A lone arginine stands out among the acidic and hydrophobic side chains of a mostly helical site on IscX, an Fe-S cluster assembly protein from Anaerolineae. The binder facing it is a nanobody, numbered sequentially along its chain. All structures and binding changes here come from prediction, not measurement.

Target sequence: MSHQPDCEPLTWEGTHALALALHEAHPQVNLDEVSLEQLRQWVLALPCFVDDPALAHEGLLMAVLREWLEIVLEEAVSR

Starting nanobody: QVQLQESGGGLVQAGGSLRLSCVASGRLTDDQRMVWFRQAPGKERKFVAAIVGSVPVYAESVKGRFTISRDNAKNTVHLQMNSLKPEDTAVYYCHSFVRGDPDDYWGKGTQVTVSS

A model of the two together, with the target as the first chain:
């Protein structure tokens, strides 16, 4: 990734940034289709994701899902 | 620290209804997100419904059949499940968190079995 001026690195510890990236990539997500394994696959597919895939454990994936659910809830409240 | 206790699960025939309850050990506030997840045999845990304040969100597979509600005076969240299908068979877990707080809480789960 050379000369990408707005591609900030995404890591497992940046759970809110991951959730924002996931929501941008899947704006029409059907939440009952999201398992932790599907979530892991989608994170690994994010263009700016630069962390070690082997570090994904259930707790990290659950934290990312909670942040994504929060974005969905906030959208529901604002409408 | 919050402790969560689910109840109301059981065996029911398809087309029937159940009402799940989740009692929290602390005062529920509008800031707390209360969530139901379920885990079917051999499957991963998946989202069912959530509520913040009085605003609910539902998984597509349960819209129109399930209703989530909260009673802050009783520190309780309910999941009214109508028109149950065999596909709804799962352990149902209550989950709670506050935005920005890394601590989250799970109940031990309650079994729902829907026979055809």
């Amino acid at each position: 990734m050379s000369h990408q001026p707005d591609c900030e690195p995404l890591t497992w510890e940046g759970t809110h940034a991951l959730a924002l990236a996931l929501h941008e990539a899947h704006p029409q997500v059907n939440l009952d289709e999201v398992s932790l394994e599907q979530l892991r696959q989608w994170v690994l597919a994010l263009p700016c994701f630069v962390d070690d895939p082997a570090l994904a454990h259930e707790g990290l994936l659950m934290a990312v899902l909670r942040e994504w659910l929060e974005i969905v809830l906030e959208e529901a409240v604002s409408r | 620290q919050v402790q969560l206790q689910e109840s109301g699960g059981g065996l029911v025939q398809a087309g029937g209804s159940l009402r799940l309850s989740c009692v929290a050990s602390g005062r529920l506030t509008d800031d707390q997100r209360m969530v139901w997840f379920r885990q079917a045999p051999g499957k991963e845990r998946k989202f069912v419904a959530a509520i913040v304040g009085s605003v609910p969100v539902y998984a597509e597979s349960v819209k129109g059949r399930f209703t989530i509600s909260r009673d802050n005076a009783k520190n309780t969240v309910h999941l009214q499940m109508n028109s149950l299908k065999p596909e709804d068979t799962a352990v149902y877990y209550c989950h709670s968190f506050v935005r920005g707080d890394p601590d989250d809480y799970w109940g031990k789960g309650t079994q729902v079995t829907v026979s055809s």

That arginine is the target's R66, flanked by hydrophobic M62, L65, L69 and L73 and acidic E70 and E74. Every substitution is in the binder. Each mutant is built on and compared with the incumbent, the best design so far.

## Mutant 1

What do F97H and D104E do in CDR3?

Result: The pair ranks worse. Binder position 97 trades packing on target R66 for a hydrogen bond to E70, while E104 keeps the salt bridge to R66. Lost packing may be the cost, but neither substitution is isolated.

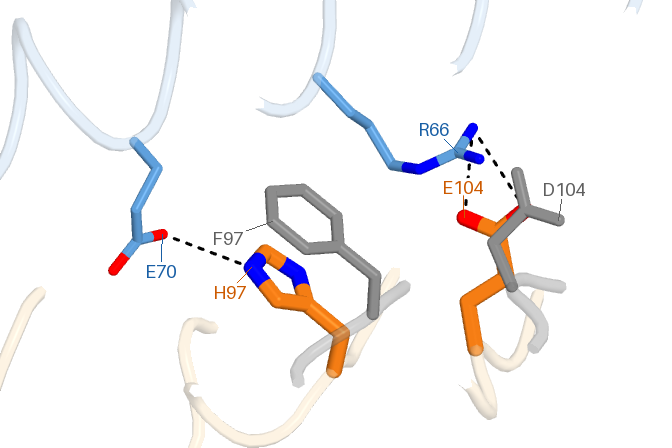
D104E and F97H beside target R66 and E70, with old side chains gray, new ones orange and target residues blue. Only one of the repeated predictions is pictured each time, with dashes for its possible hydrogen bonds; the text follows the consensus of the predictions, so the two can differ.

## Mutant 2

How do R33H in CDR1, A59R in CDR2 and R99Q in CDR3 fare?

Result: They are strongly disfavored by the calculation, which finds no reliable pose. The outgoing arginines both form salt bridges with target E70, and the small A59 lies against D32. Lost charge pairing and crowding are both possible causes.

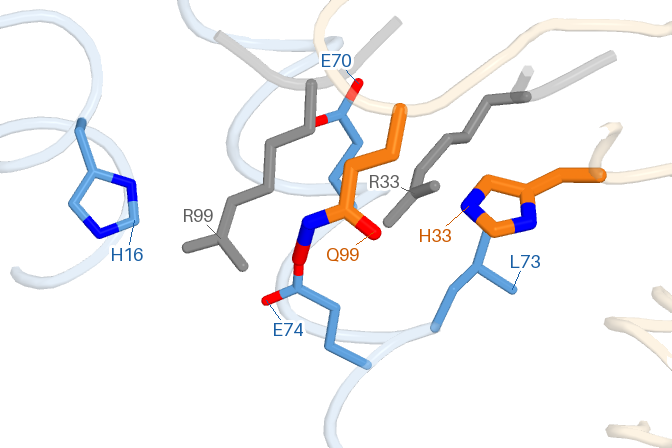
R99Q and R33H with target H16, E70, L73 and E74.

## Mutant 3

What happens with F97I alone?

Result: It is predicted to bind worse, and its placement is uncertain. A branched side chain probably cannot cover target R66 as the flat phenyl ring does.

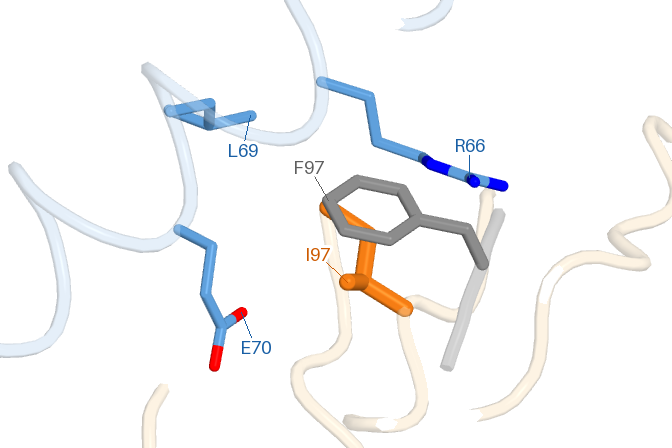
F97I near target R66, L69 and E70.

## Mutant 4

What does D101R, a charge reversal in CDR3, do?

Result: It is expected to help, and becomes the incumbent. Neither side chain touches the target consistently, though binder F47 gains packing on target V34, and A59 on L31. Attraction to a generally acidic target is plausible, but the contacts give no direct explanation.

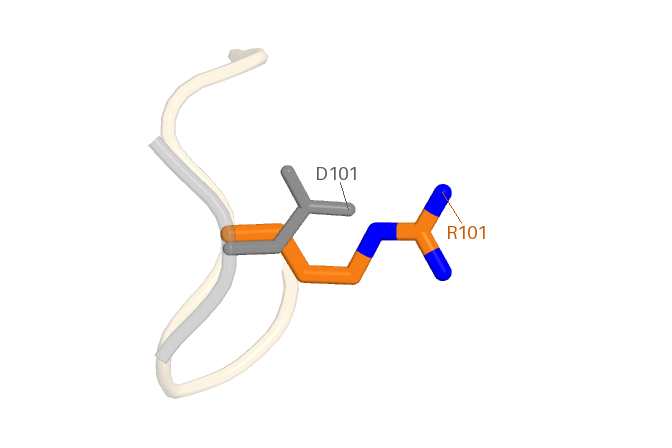
D101R, with no target residue near enough to draw.

## Mutant 5

What follows from R99S in CDR3?

Result: The modelled interface deteriorates sharply. Serine still rests on target E70, as arginine does in the incumbent, while framework contacts with V34 and E37 vanish and others appear at L36 and L69. These shifts do not account for so large a drop.

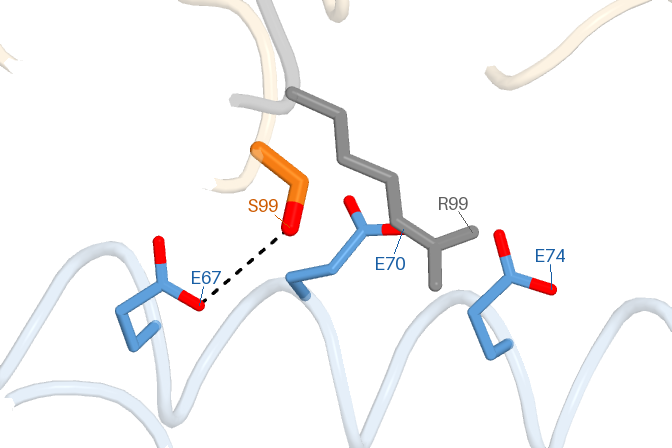
R99S with target E67, E70 and E74.

## Mutant 6

How about Y58S and A59N in CDR2, with D104Q in CDR3?

Result: This mutant ranks far worse, with no trustworthy binding mode. In the incumbent, Y58 only grazes target L31, A59 fits against L31 and D32, and D104 pairs with R66. Neutral glutamine cannot make that salt bridge, which may be part of the cost.

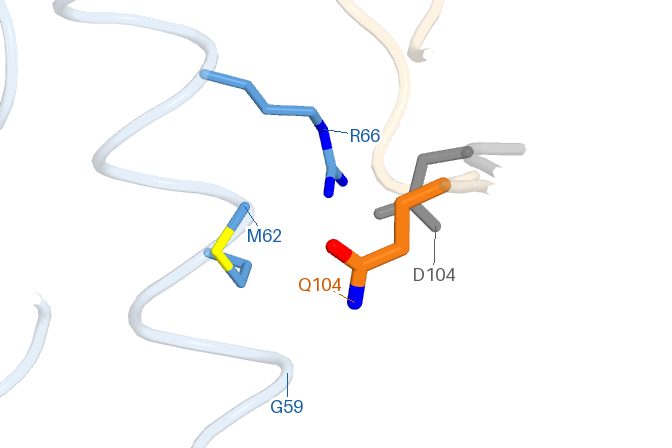
D104Q laid onto the earlier pose, with target G59, M62 and R66.

## Mutant 7

What comes of the aromatic CDR2 substitutions A50Y and V55W?

Result: Together they are expected to hurt. Y50 reaches beyond target L73 to L69 and hydrogen-bonds to E70, while W55 trades A76 for L73 and keeps V77. Binder contacts with L31, V34 and E37 are lost, suggesting that bulk at one end unseats the other.

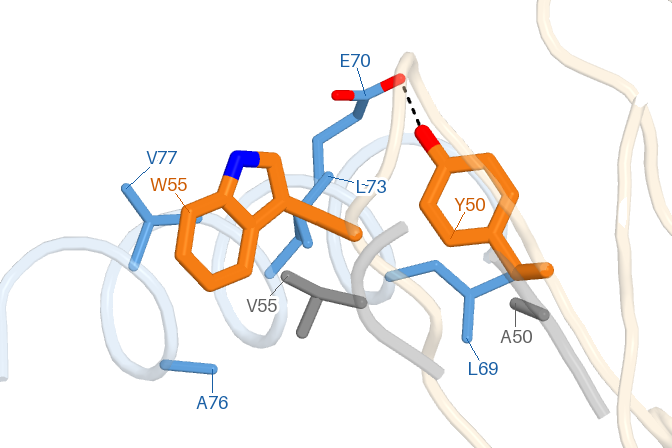
A50Y and V55W with target L69, E70, L73, A76 and V77.

## Mutant 8

What if A50G in CDR2 accompanies F97T, R99Q and D104T in CDR3?

Result: Predicted binding is much worse, and the nanobody docks differently. G50 has no stable contact, and the substituted CDR3 residues leave target R66 and E70 for A45 and P53. Removing packing and charge together probably leaves too little to hold the original site.

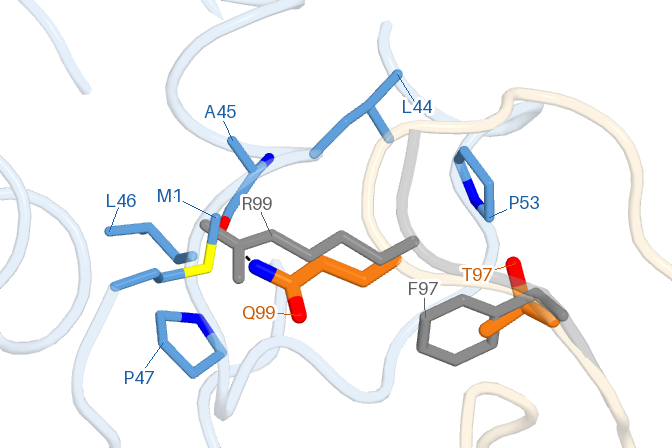
R99Q and F97T, with the old binder laid onto the new pose, near target M1, L44, A45, L46, P47 and P53.

## Mutant 9

What do D31E in CDR1 and F97W in CDR3 bring?

Result: The pair is favored by the calculation and carried forward. Binder position 31 remains out of contact. W97 keeps the packing on target R66, extends it to L69 and E70, and hydrogen-bonds to E70. The indole, a broad ring with a hydrogen-bond donor, is the likelier contributor, though it is not tested alone.

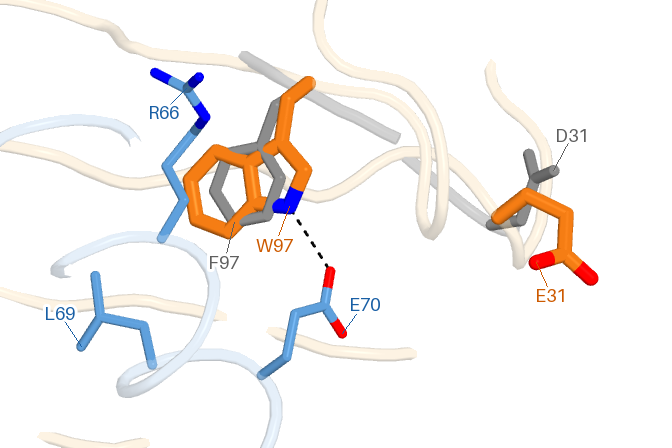
F97W and D31E, with target R66, L69 and E70.

## Mutant 10

What does R99P do to CDR3?

Result: The ranking is about level, so the incumbent stays. Proline keeps the packing on target E70 without arginine's salt bridge to E74, and binder W97 gains L73. The charge therefore seems dispensable here. Proline may brace the loop as serine cannot, although serine is tested before W97 arrives.

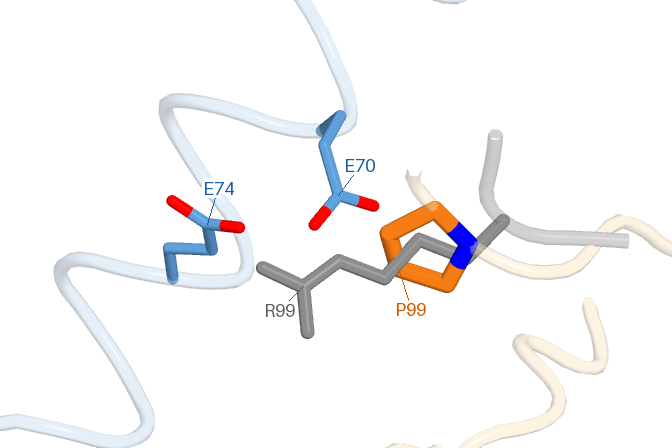
R99P beside target E70 and E74.

## Mutant 11

How does R33K in CDR1 compare?

Result: Predicted binding is essentially unchanged, and R33 is retained. Lysine keeps the packing and salt bridge with target E70 but loses the bridge to E74, which again appears to matter little.

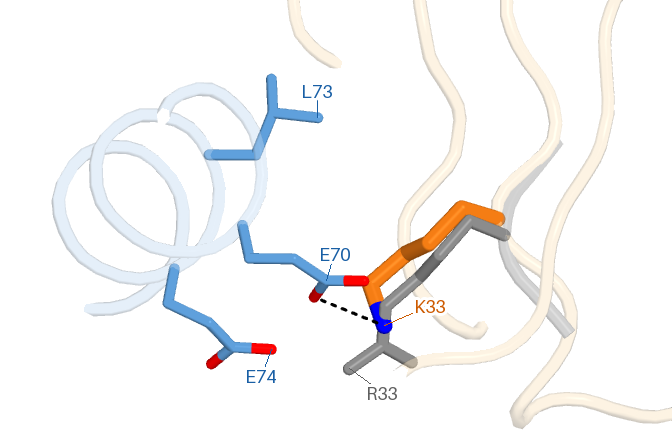
R33K with target E70, L73 and E74.

## Mutant 12

What about V55S in CDR2, with R99A, P102T and D104E in CDR3?

Result: The combination is disfavored by the calculation. S55 keeps target V77 but loses A76, and A99 scarcely reaches E70. T102 lacks proline's backbone hydrogen bond to R66, while E104 preserves the salt bridge. Several small losses may be adding up.

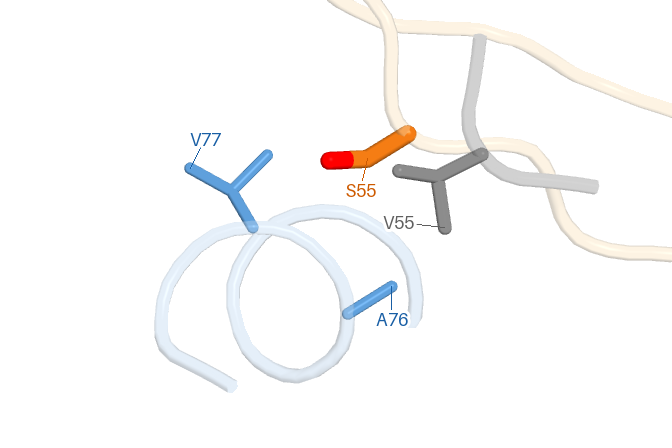
V55S beside target A76 and V77.

## Mutant 13

What happens when R33K, Y58D, A59K and R99L alter all three CDRs?

Result: The mutant ranks much worse and cannot be placed with confidence. R33K alone is neutral, so suspicion falls on the others: new charges beside target L31 and D32, or leucine replacing the arginine at E70 and E74.

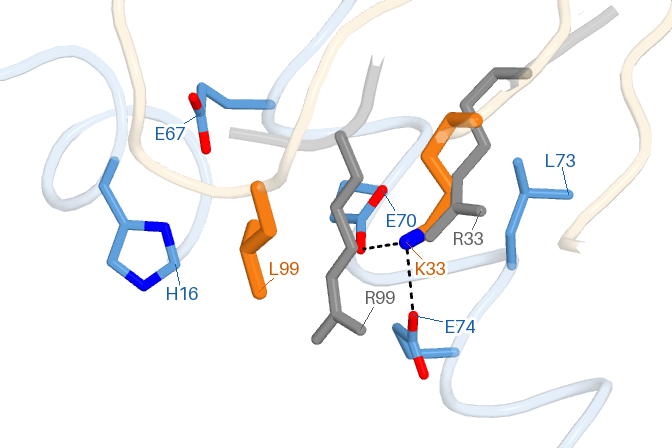
R33K and R99L with target H16, E67, E70, L73 and E74.

## Mutant 14

How does R33A in CDR1 combine with P102E and D104E in CDR3?

Result: It is predicted to bind far worse, with no dependable pose. Alanine removes a long side chain from target E70, and both glutamates replace partners of R66. Acid beside an arginine is evidently no guarantee, though the blame cannot be divided.

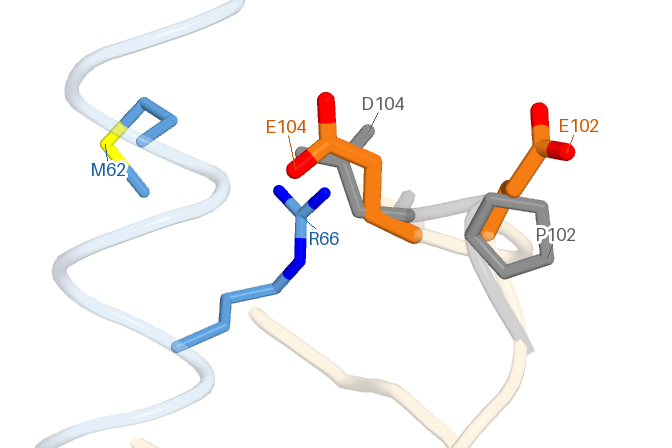
D104E and P102E laid onto the earlier pose, with target M62 and R66.

## Mutant 15

What do Q32D in CDR1 and V52N and P56A in CDR2 do?

Result: The modelled interface improves, giving a new incumbent. Binder positions 32 and 56 make no lasting contact before or after, and N52 keeps target L73 while losing V77. Elsewhere, binder V57 gains L31 and V72, and K46 hydrogen-bonds to the D32 backbone. The benefit may come indirectly, through loop shape.

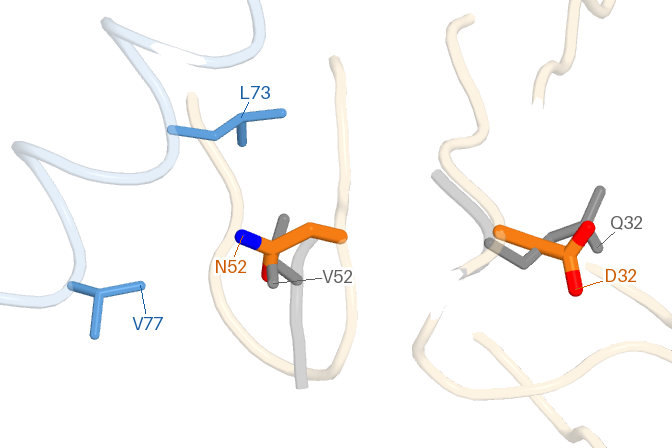
V52N and Q32D, with target L73 and V77.

## Mutant 16

What follows from N52I and Y58W in CDR2, with H95D in CDR3?

Result: They are expected to hurt considerably. I52 still lies on target L73, and W58, like tyrosine, just brushes L31. D95 trades packing on M62 for a salt bridge to R66, while binder P102 loses its hydrogen bond to that arginine. Placing a charge beside hydrophobic M62 may cost more than the bridge returns.

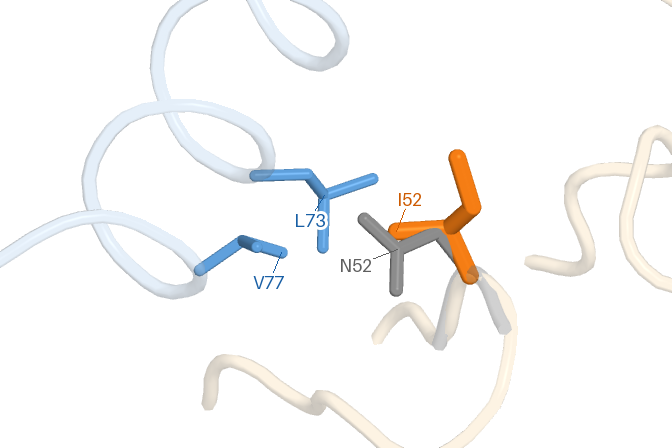
N52I with target L73 and V77.

## Mutant 17

How do I51K and V55M in CDR2 fare with W97E in CDR3?

Result: The calculation strongly disfavors them and gives no credible pose. Binder I51 hardly meets target L73, and V55 covers A76 and V77. W97E is the leading suspect, since it removes the ring on R66 and L69 and puts an acid near E70.

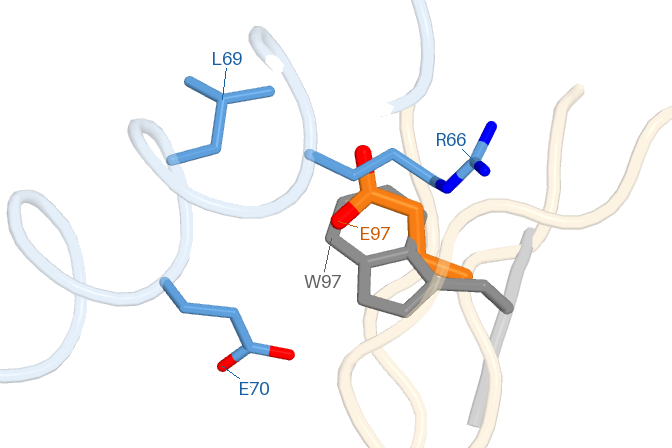
W97E laid onto the earlier pose, with target R66, L69 and E70.

## Mutant 18

What do R33L in CDR1, N52L and V57E in CDR2, and H95P in CDR3 do together?

Result: The mutant ranks better and becomes the incumbent. L33 gives up the salt bridge to target E70 and packs across R66, L69 and E70. L52 adds E70 to its L73 contact, while E57 keeps only L73. P95 stays on M62, and binder W97 shifts from L69 to M62 and L65. Broader hydrophobic coverage may explain the gain, but no substitution is isolated.

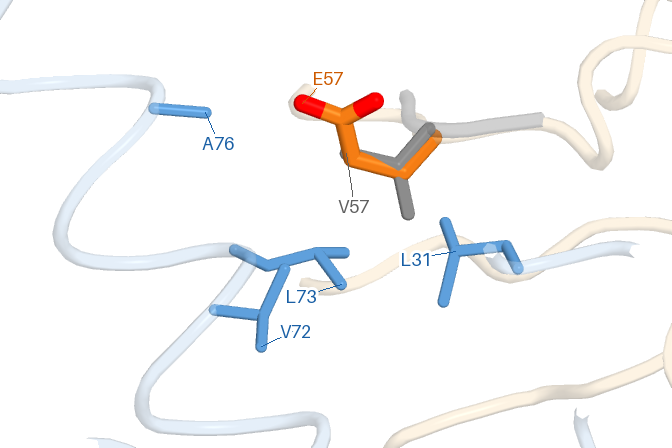
V57E with target L31, V72, L73 and A76.

## What the target wants

The best design overall is mutant 18, which ranks far better than the start and has a confidently modelled interface. It carries D31E, Q32D, R33L, V52L, P56A, V57E, H95P, F97W and D101R.

Final nanobody: QVQLQESGGGLVQAGGSLRLSCVASGRLTDEDLMVWFRQAPGKERKFVAAILGSVAEYAESVKGRFTISRDNAKNTVHLQMNSLKPEDTAVYYCPSWVRGRPDDYWGKGTQVTVSS

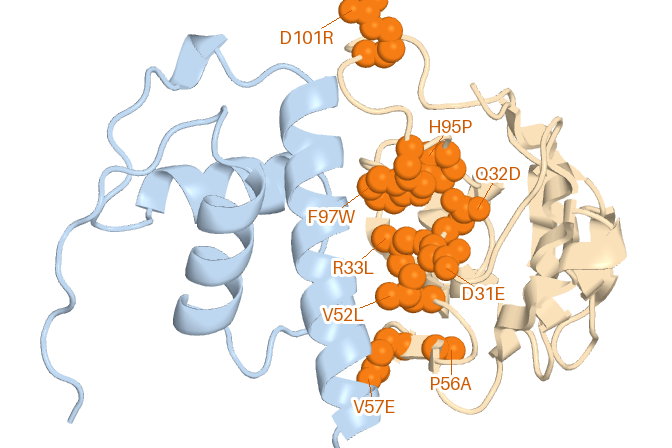
The final complex, target pale blue and binder pale orange, with side chains that differ from the start as orange spheres.

The predictions favor covering the target's helical face from M62 to L73, including the aliphatic stems of R66 and E70. That means a large aromatic at binder position 97, a long side chain at 33, and packing from L52, P95, Y105 and W106. Leucine serves at 33 in the best design, so a salt bridge there appears optional.

At the other end, binder F47 covers target L31, V34 and L69, while E44, K46, E60 and S61 hydrogen-bond to D32 and S35. The calculation also favors arginine at 101, despite its lack of direct contact.

The predictions argue against isoleucine at 97 and serine at 99. More tentatively, because these substitutions come only in groups, they favor keeping A50, V55, Y58, A59, P102 and D104, and avoiding acids at 95 and 97. A new polar contact seems a poor trade when it costs packing.